The target is an alpha/beta hydrolase from a Flavobacteriaceae bacterium.

Target sequence: MKSVLYLHGLESKQGGAKIDFLAAKGRVHAPAMDYKTKTWSVEELFELAIKCNPDLIIGSSMGGYFAHVLGSHTRIEVLLFNPALHSRSVDYNFKYGKEDYQRTIILGMQDTVVIPERTKEIASDNAKIVEVADMGHRTPLDTFKAIYTKLFADEST

Starting binder sequence: NEEDERFEFFRRLLERFRRKAEEDAAAGEPNSPIVLFAALAEAAKPESYEEFIEVFLAYRARAKAQ

Predicted structure:
């Protein structure tokens, strides 16, 4: 059973079907990021990790950028969906830690918001890249479930 | 350079959490996760970024034992 910190993207809302799926499998903390009214600091991101002590940080788009920042400093494994590593509508410029930690980057190859080829160019050799040919910027629920299950289903046995 | 920037990052982070641990203790929460992390950092006195990462790993192990 994994404890998950879930960081949603700029135009998403707290909660929803992805969070319900994760909550059925283990403990999940999915804070409201409130991007329109809150400017995050790296210290506040660290505070989330300290308080919930997750086994896995999942992030989408801007939340994927935050998850990578945290993973690079905490060594917690991350699963990133179309992470905004090179293109962000809100200009955050946090310093990364070390990139020799476990991470999987899921790239929608039809994504026109965060260009997958650019993400592949900047990803280090330590990242596992999973390309999803027919996925755009948003990750459909069934795709999310399938990817999570494939990566983590056997950990309960 | 990158080493100096990482060193400054962890120093700033630890100082912020030291202050927050004092605030939590003053607010009647002497056993908060922040207080635990700050106590481990104070005991370890990390002098490099790698030692800082070890403090966080030790914190995670202890917090999971709870």
């Amino acid at each position: 059973m994994k404890s998950v910190l879930y960081l949603h993207g700029l135009e998403s809302k707290q909660g929803g079907a992805k969070i319900d799926f994760l909550a059925a499998k283990g403990r999940v903390h999915a804070p409201a990021m409130d991007y329109k009214t809150k400017t995050w600091s790296v210290e506040e991101l660290f505070e989330l990790a300290i308080k919930c002590n997750p086994d896995l940080i999942i992030g989408s788009s801007m939340g994927g950028y935050f998850a990578h920042v945290l993973g690079s400093h905490t060594r917690i494994e991350v699963l990133l969906f179309n992470p905004a590593l090179h293109s962000r509508s809100v200009d955050y410029n946090f310093k990364y830690g070390k990139e020799d930690y476990q991470r999987t980057i899921i790239l929608g190859m039809q994504d026109t918001v965060v260009i997958p080829e650019r993400t592949k160019e900047i990803a280090s050799d330590n990242a596992k890249i999973v390309e999803v040919a027919d996925m755009g910027h948003r990750t459909p629920l069934d795709t999310f479930k399938a990817i999570y299950t494939k990566l983590f289903a056997d950990e309960s046995t | 350079n990158e080493e100096d920037e990482r060193f400054e990052f962890f120093r700033r982070l630890l100082e912020r959490f030291r202050r927050k641990a004092e605030e939590d203790a003053a607010a009647g929460e002497p056993n908060s996760p922040i207080v635990l992390f700050a106590a481990l950092a104070e005991a370890a006195k990390p002098e490099s970024y790698e030692e800082f990462i070890e403090v966080f790993l030790a914190y995670r192990a202890r917090a999971k034992a709870q």

All structures and binding outcomes here are computed predictions, not measurements.

## Mutant 1: Phe9Ala + Tyr49Leu

Problem: Is a binder carrying Phe9Ala + Tyr49Leu worth pursuing?

Solution: No, it is predicted to bind worse than the starting design, which remains the baseline. In the binder's first helix, Phe9 rests against target Val42 and His73, whereas alanine only grazes target Glu43. In its third helix, Tyr49 hydrogen-bonds to target His73 and touches Lys98, whereas leucine finds no steady partner. Binder Glu5 also loses its salt bridge to target Lys95. Either change could be responsible.

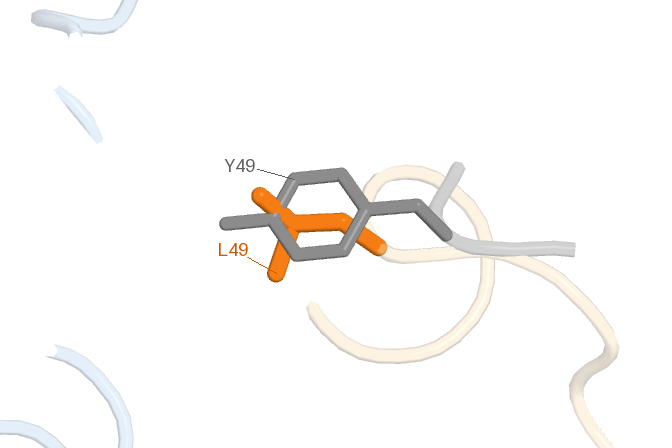
Tyr49Leu, with the old binder laid onto the new pose, the old side chain gray and the new one orange; target residues, blue in close-ups, are here too distant to draw. Only one of the repeated predictions is pictured each time, with dashes for its possible hydrogen bonds; the text goes by what most predictions agree on, which may be fewer bonds.

## Mutant 2: Arg6Ser

Problem: Would the Arg6Ser mutant outcompete the baseline for the target?

Solution: Yes, the prediction is that it would. Arg6, in the binder's first helix, hydrogen-bonds to the backbone of target Gly97 but holds its positive charge close to target Lys98. Serine makes no steady contact. Relief of that repulsion may outweigh the lost bond, although contacts also shift elsewhere: binder Ile53 and Phe56 now reach target Phe46 and Ala49, respectively. Arg6Ser joins the baseline.

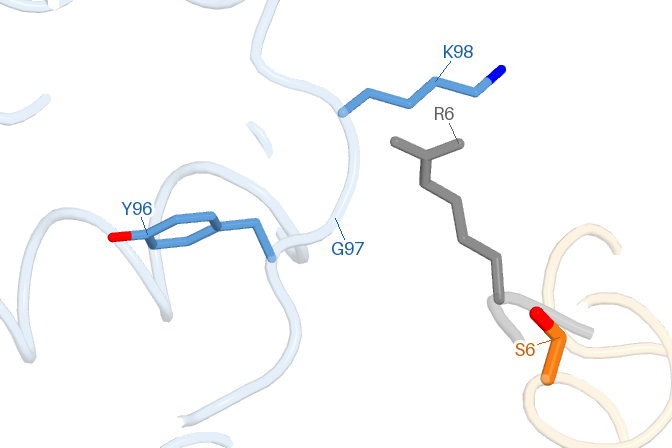
Arg6Ser, shown with target Tyr96, Gly97 and Lys98.

## Mutant 3: Ile34Lys

Problem: If the Ile34Lys mutant were made, would it lose grip on the target?

Solution: Yes, its modelled grip loosens greatly, so the change is dropped. Ile34, in the binder's second helix, lies against target Ile50 and Lys51. Lysine only brushes Ile50, and the salt bridge from binder Lys20 to target Glu47 disappears. A positive charge probably sits poorly beside a hydrophobic side chain and another lysine.

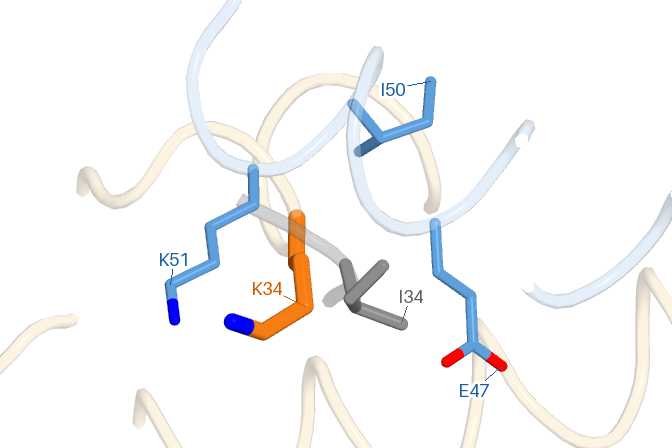
Ile34Lys, shown with target Glu47, Ile50 and Lys51.

## Mutant 4: Phe9Tyr + Arg60Tyr

Problem: Suppose Phe9Tyr + Arg60Tyr is introduced. What happens to binding?

Solution: Predicted binding falls sharply, and the baseline stands. At binder position 9, tyrosine keeps the contact with target Val42 but loses His73. At position 60, in the third helix, tyrosine still touches target Ile76 and bonds to the Pro54 backbone, but merely leans on Asn53, where arginine makes a hydrogen bond. Both losses could matter, and this pair cannot separate them.

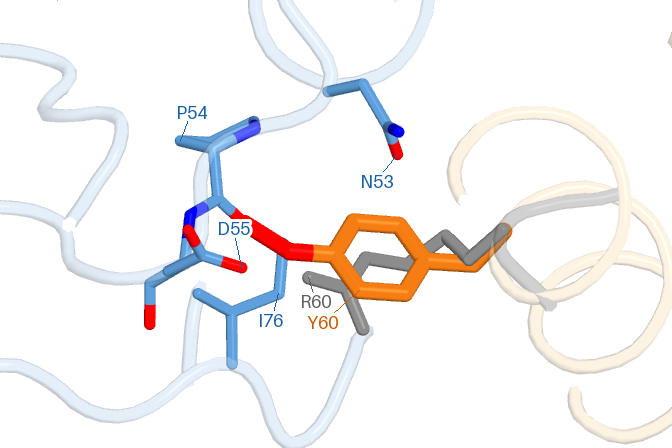
Arg60Tyr, shown with target Asn53, Pro54, Asp55 and Ile76.

## Mutant 5: Tyr49Phe + Lys64Arg

Problem: Is Tyr49Phe + Lys64Arg worth synthesizing for tighter binding?

Solution: No, it is expected to bind worse, and neither change is kept. Without its hydroxyl, binder residue 49 exchanges a hydrogen bond to target His73 for packing against Phe46 and His73. Binder Phe56 meanwhile loses target Phe46 and gains Ile76. At the end of the third helix, Arg64 preserves lysine's salt bridge to target Asp55. The rearrangement near Phe46 is a plausible cause, though neither change is isolated here.

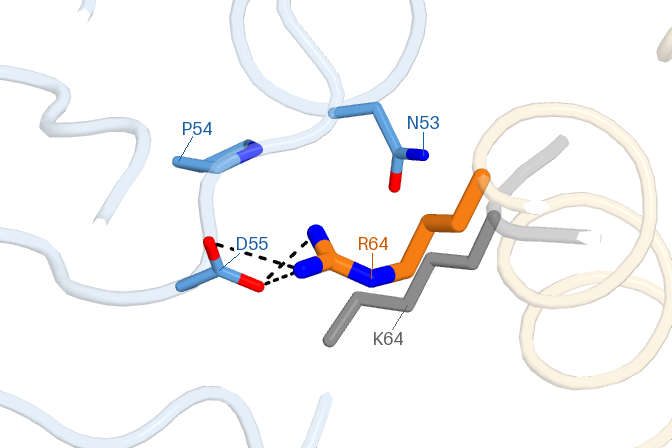
Lys64Arg, shown with target Asn53, Pro54 and Asp55.

## Mutant 6: Arg16Tyr

Problem: Is the Arg16Tyr mutant worth pursuing for binding?

Solution: Yes, it is predicted to bind better. Arg16, in the binder's first helix, lies along target Glu43 and Glu44 and forms a salt bridge with Glu47. Tyrosine settles against Glu43 and Glu47 and hydrogen-bonds to the latter. Even an acidic patch offers carbon surface, and a rigid ring may cover it better than a flexible arginine does. Arg16Tyr is carried forward.

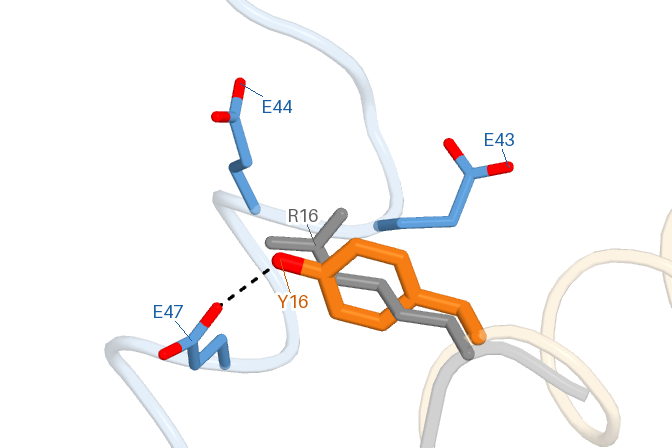
Arg16Tyr, shown with target Glu43, Glu44 and Glu47.

## Mutant 7: Phe37Leu

Problem: Would Phe37Leu beat the baseline in a contest for the target?

Solution: No, it is predicted to lose, so phenylalanine stays. Both side chains reach from the binder's second helix to target Ile50, so the contacts alone do not explain the result. Perhaps the smaller leucine covers that hydrophobic residue less completely.

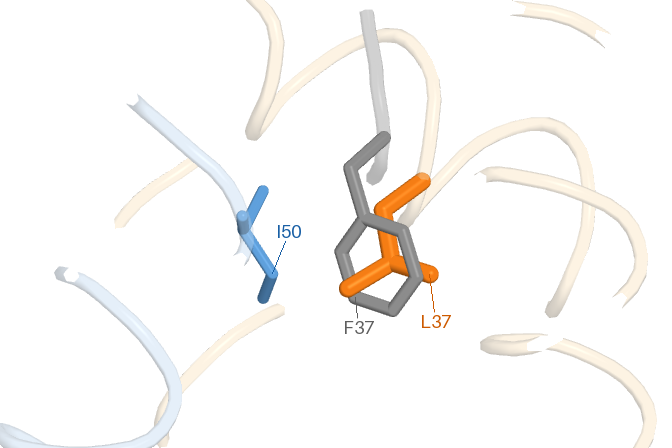
Phe37Leu, shown with target Ile50.

## Mutant 8: Lys64Arg

Problem: Would the binder's hold loosen with Lys64Arg alone?

Solution: No, its computed hold stays about the same, and the baseline keeps lysine. Either positive side chain forms the salt bridge to target Asp55, and a new contact between binder Phe56 and target Ile76 brings no evident gain. This points toward Tyr49Phe as the liability in mutant 5, although the baseline has since changed.

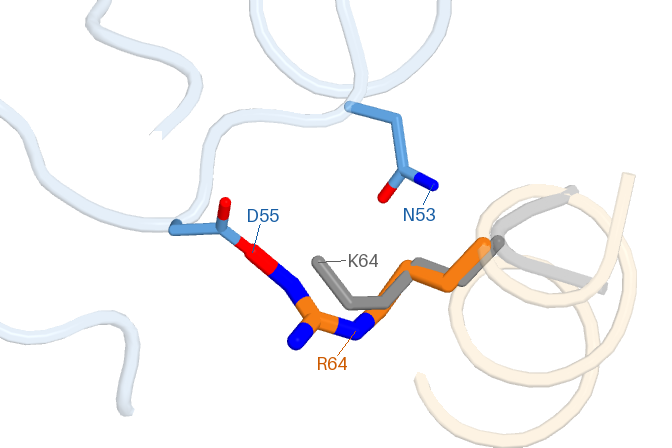
Lys64Arg, shown with target Asn53 and Asp55.

## Mutant 9: Lys20Arg + Ile34Val

Problem: What happens to binding when Lys20Arg + Ile34Val goes in?

Solution: Predicted binding increases. In the binder's first helix, Arg20 retains the salt bridge to target Glu47 and adds packing against it, despite nearing the like charge of target Lys51. Binder Val34 keeps contact with Glu47 and Lys51 but no longer reaches target Ile50. Elsewhere, binder Tyr16 gains target Glu44 and binder Phe52 gains target Phe46, while binder Tyr59 loses its hydrogen bond to the Ile50 backbone. The added packing may explain the gain, but credit belongs to the pair, and both enter the baseline.

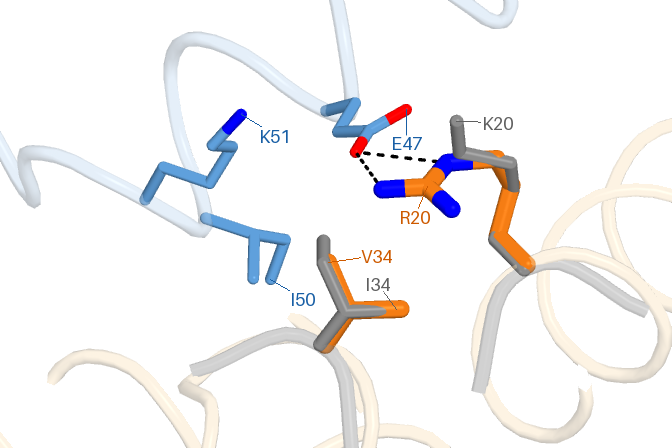
Lys20Arg + Ile34Val, shown with target Glu47, Ile50 and Lys51.

## Mutant 10: Arg60Gln

Problem: For tighter binding, does Arg60Gln merit synthesis?

Solution: Probably not; predicted binding looks unchanged, and the binder keeps Arg60. Glutamine gives up the bond to the target's Pro54 backbone but still hydrogen-bonds to Asn53 and touches Ile76. Binder Ser6 and Tyr59 gain hydrogen bonds to target Lys95 and the Ile50 backbone, respectively, which may compensate. A positive charge seems dispensable at this position.

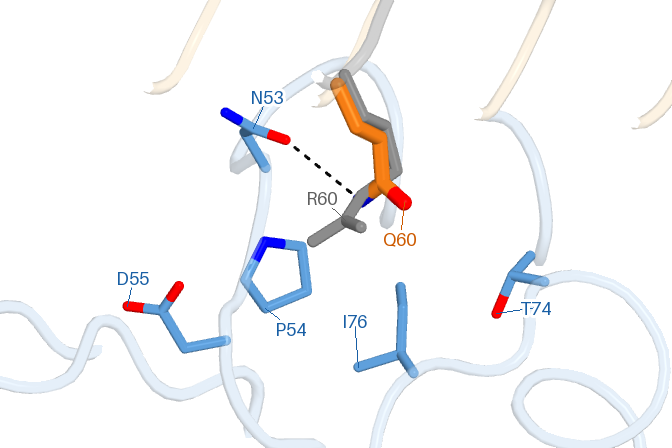
Arg60Gln, shown with target Asn53, Pro54, Asp55, Thr74 and Ile76.

## Mutant 11: Ile53Leu

Problem: Is Ile53Leu a change worth pursuing?

Solution: Not for binding, which is modelled as about the same, so the baseline holds. From the binder's third helix, isoleucine and leucine both meet target Phe46. They match in size and differ in branching, a difference this hydrophobic contact appears to tolerate.

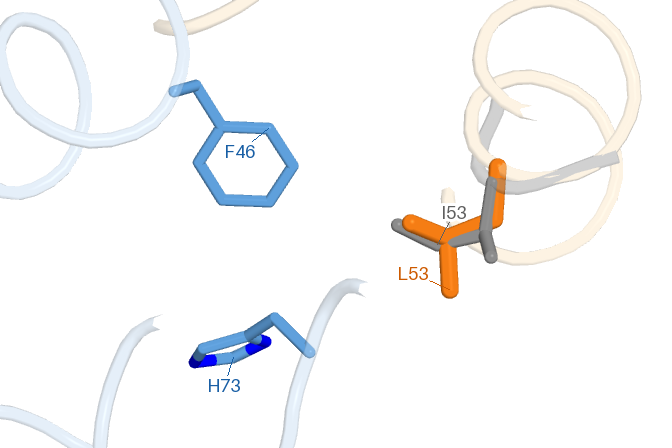
Ile53Leu, shown with target Phe46 and His73.

## Mutant 12: Tyr49Leu + Lys64Arg

Problem: Would Tyr49Leu + Lys64Arg outcompete the baseline?

Solution: Plausibly not; the predictions are evenly matched, and neither change is adopted. Binder Leu49 loses the hydrogen bond to target His73, Arg64 maintains the bridge to target Asp55, and binder Phe9 picks up target Phe46. The His73 bond therefore looks expendable here, so its loss alone is a poor explanation for mutant 5. Suspicion in mutant 1 also shifts toward Phe9Ala, allowing for the different baseline.

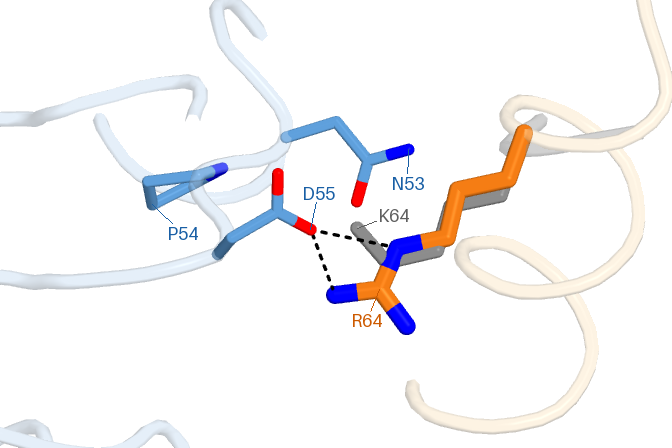
Lys64Arg, shown with target Asn53, Pro54 and Asp55.

## Mutant 13: Ile53Leu + Lys64Arg

Problem: If Ile53Leu + Lys64Arg were made, would it lose grip?

Solution: No, its predicted grip is much the same, and the baseline stays. Binder Leu53 still meets target Phe46, and Arg64 still pairs with target Asp55. Binder Phe52 slips off Phe46 without apparent cost. These conservative changes look as neutral together as they do apart.

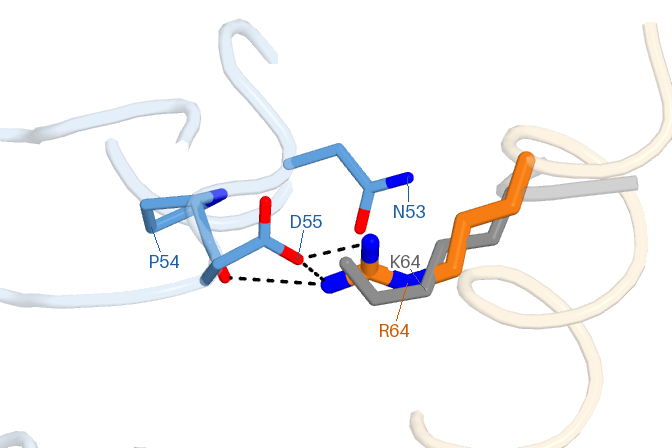
Lys64Arg, with target Asn53, Pro54 and Asp55 alongside.

## Mutant 14: Tyr16Arg

Problem: Suppose Tyr16Arg is introduced into the present baseline. How does binding respond?

Solution: Computed binding decreases, so the binder retains Tyr16. Arginine still touches target Glu43 and Glu44, but replaces the ring's packing and hydrogen bond at Glu47 with a salt bridge. The backbone of binder Arg60 also loses its bond to target Asn53. As in mutant 6, close fit seems to count for more here than opposite charge.

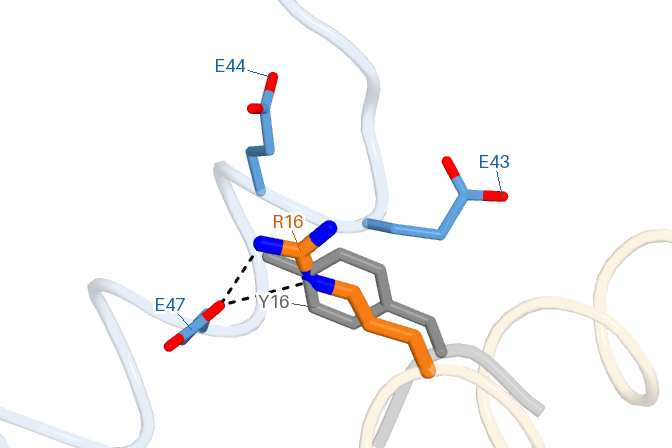
Tyr16Arg, shown with target Glu43, Glu44 and Glu47.

## Mutant 15: Ala63Glu

Problem: Is Ala63Glu worth making for a tighter binder?

Solution: Probably not; expected binding is about level, and the change is left out. Near the end of the binder's third helix, alanine and glutamate alike only skim target Asn53. The added charge finds no steady partner, which suggests a peripheral position.

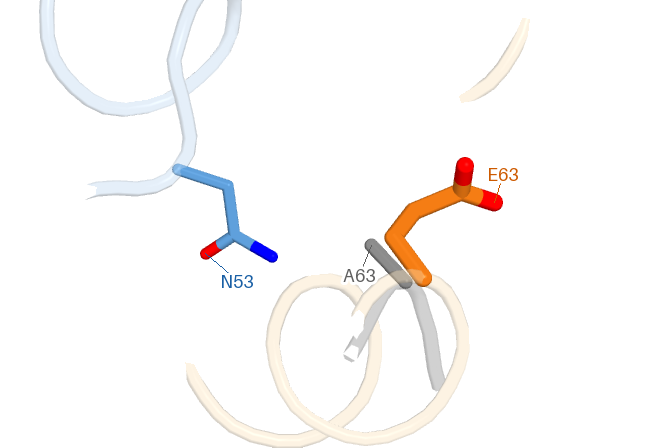
Ala63Glu, shown with target Asn53.

## Mutant 16: Leu13Val + Tyr59Val

Problem: Does Leu13Val + Tyr59Val deserve pursuit for binding?

Solution: No, it is predicted to bind far worse and is discarded. Leu13, in the binder's first helix, spans target Glu43 and Phe46, but the shorter valine reaches only Glu43. Tyr59, in the third helix, rests on target Ile50, whereas valine has no lasting contact. Thinner coverage of this hydrophobic surface probably hurts, and valine is also generally less suited to helices. Each change's share is unknown.

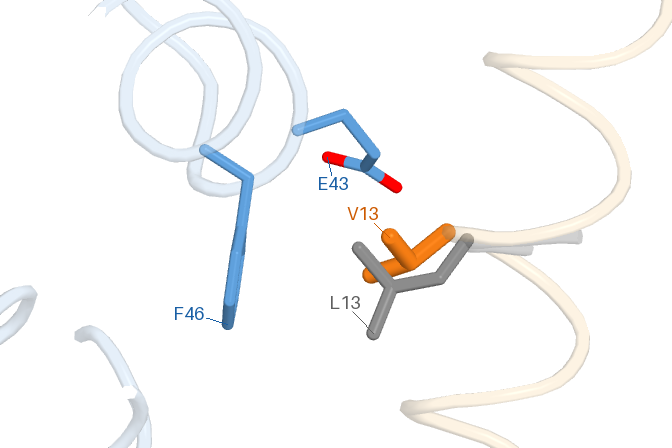
Leu13Val, shown with target Glu43 and Phe46.

## Mutant 17: Phe37Tyr

Problem: Would Phe37Tyr win the target away from the baseline?

Solution: No, it is expected to lose, and the binder keeps Phe37. Both rings contact target Ile50. Binder Tyr59 regains its bond to the Ile50 backbone while binder Phe52 leaves target Phe46, but those shifts also occur in the neutral mutant 10. The contacts give no clear cause; possibly the polar hydroxyl is unwelcome in these hydrophobic surroundings.

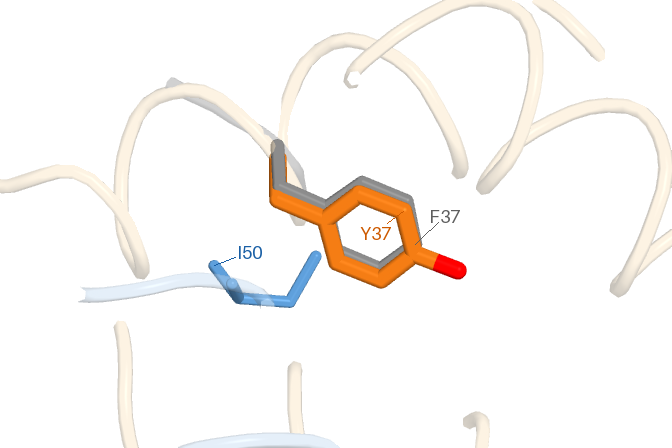
Phe37Tyr, shown with target Ile50.

## Mutant 18: Phe52Gln

Problem: Would a binder with Phe52Gln hold the target less firmly?

Solution: Yes, its modelled hold weakens, so the baseline stands. Phe52, in the binder's third helix, touches target Phe46, while glutamine has no steady partner. Binder Arg12 also loses its salt bridge to target Glu43, and binder Tyr16 its packing against target Glu44 and Glu47. Since other mutants shed the Phe52 contact harmlessly, the ring may matter chiefly by supporting the binder's shape.

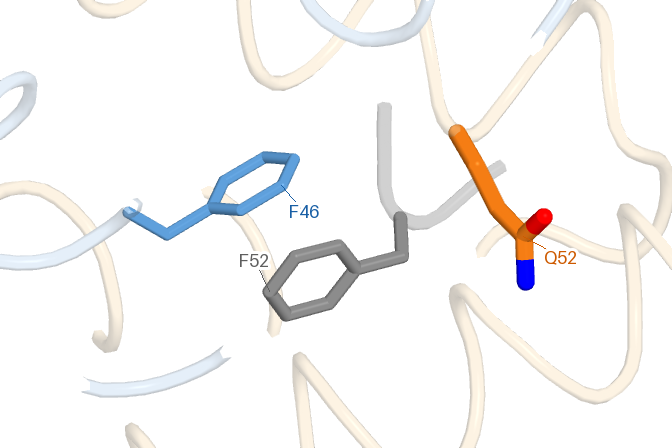
Phe52Gln, shown with target Phe46.

## Mutant 19: Ser6Ala + Ala43Glu

Problem: What does introducing Ser6Ala + Ala43Glu do to binding?

Solution: Predicted binding stays put, and neither change is kept. Binder Ser6 only grazes target Lys95, and alanine there makes no steady contact. Binder position 43, in the second helix, has no lasting target partner as either alanine or glutamate, so there seems little to gain or lose.

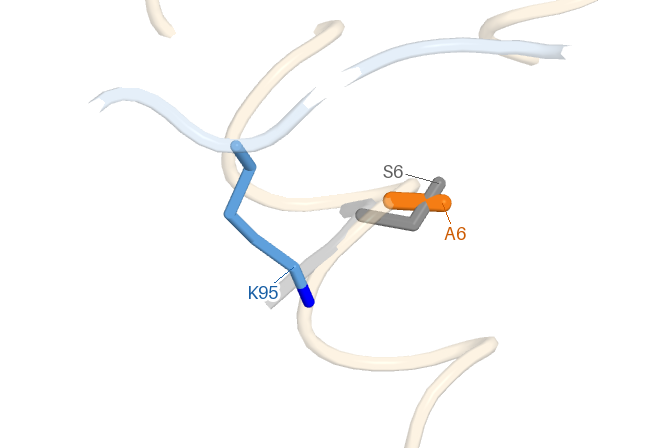
Ser6Ala, shown with target Lys95.

## What the target asks of a binder

The best design carries Arg6Ser + Arg16Tyr + Lys20Arg + Ile34Val. It is predicted to bind far better than the start, and its interface is modelled with confidence.

Final binder sequence: NEEDESFEFFRRLLEYFRRRAEEDAAAGEPNSPVVLFAALAEAAKPESYEEFIEVFLAYRARAKAQ

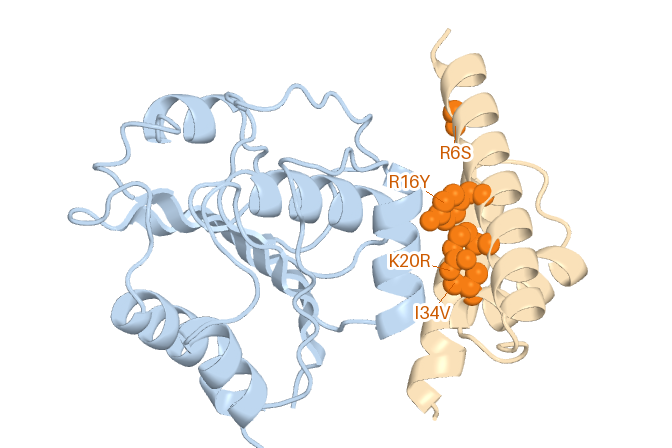
The whole final complex, with the target pale blue, the binder pale orange and the side chains that differ from the start as orange spheres.

The predictions favor generous hydrophobic coverage of the target helix bearing Val42, Phe46 and Ile50. Binder Phe9, Leu13, Phe17, Pro33, Phe37, Phe52, Ile53, Phe56 and Tyr59 supply it, although positions 17, 33 and 56 are untested. Position 37 prefers phenylalanine to leucine or tyrosine, position 52 prefers it to glutamine, and position 53 accepts isoleucine or leucine.

Along the target's acidic Glu43, Glu44 and Glu47, the predictions favor tyrosine over arginine at binder position 16, flanked by salt bridges from Arg12 and Arg20, the latter favored together with Val34. Binder position 60 does well with arginine or glutamine, both of which hydrogen-bond to target Asn53, and position 64 with lysine or arginine facing target Asp55. Near target Lys98, a small, neutral serine or alanine suits binder position 6.

The predictions argue against arginine at binder position 6 and lysine at 34, both near target lysines, and probably against phenylalanine at 49. They also disfavor shrinking Leu13 and Tyr59 together, and both tested pairs that replace Phe9. Overall, they favor keeping the hydrophobic center covered while adjusting fit and charge around its rim.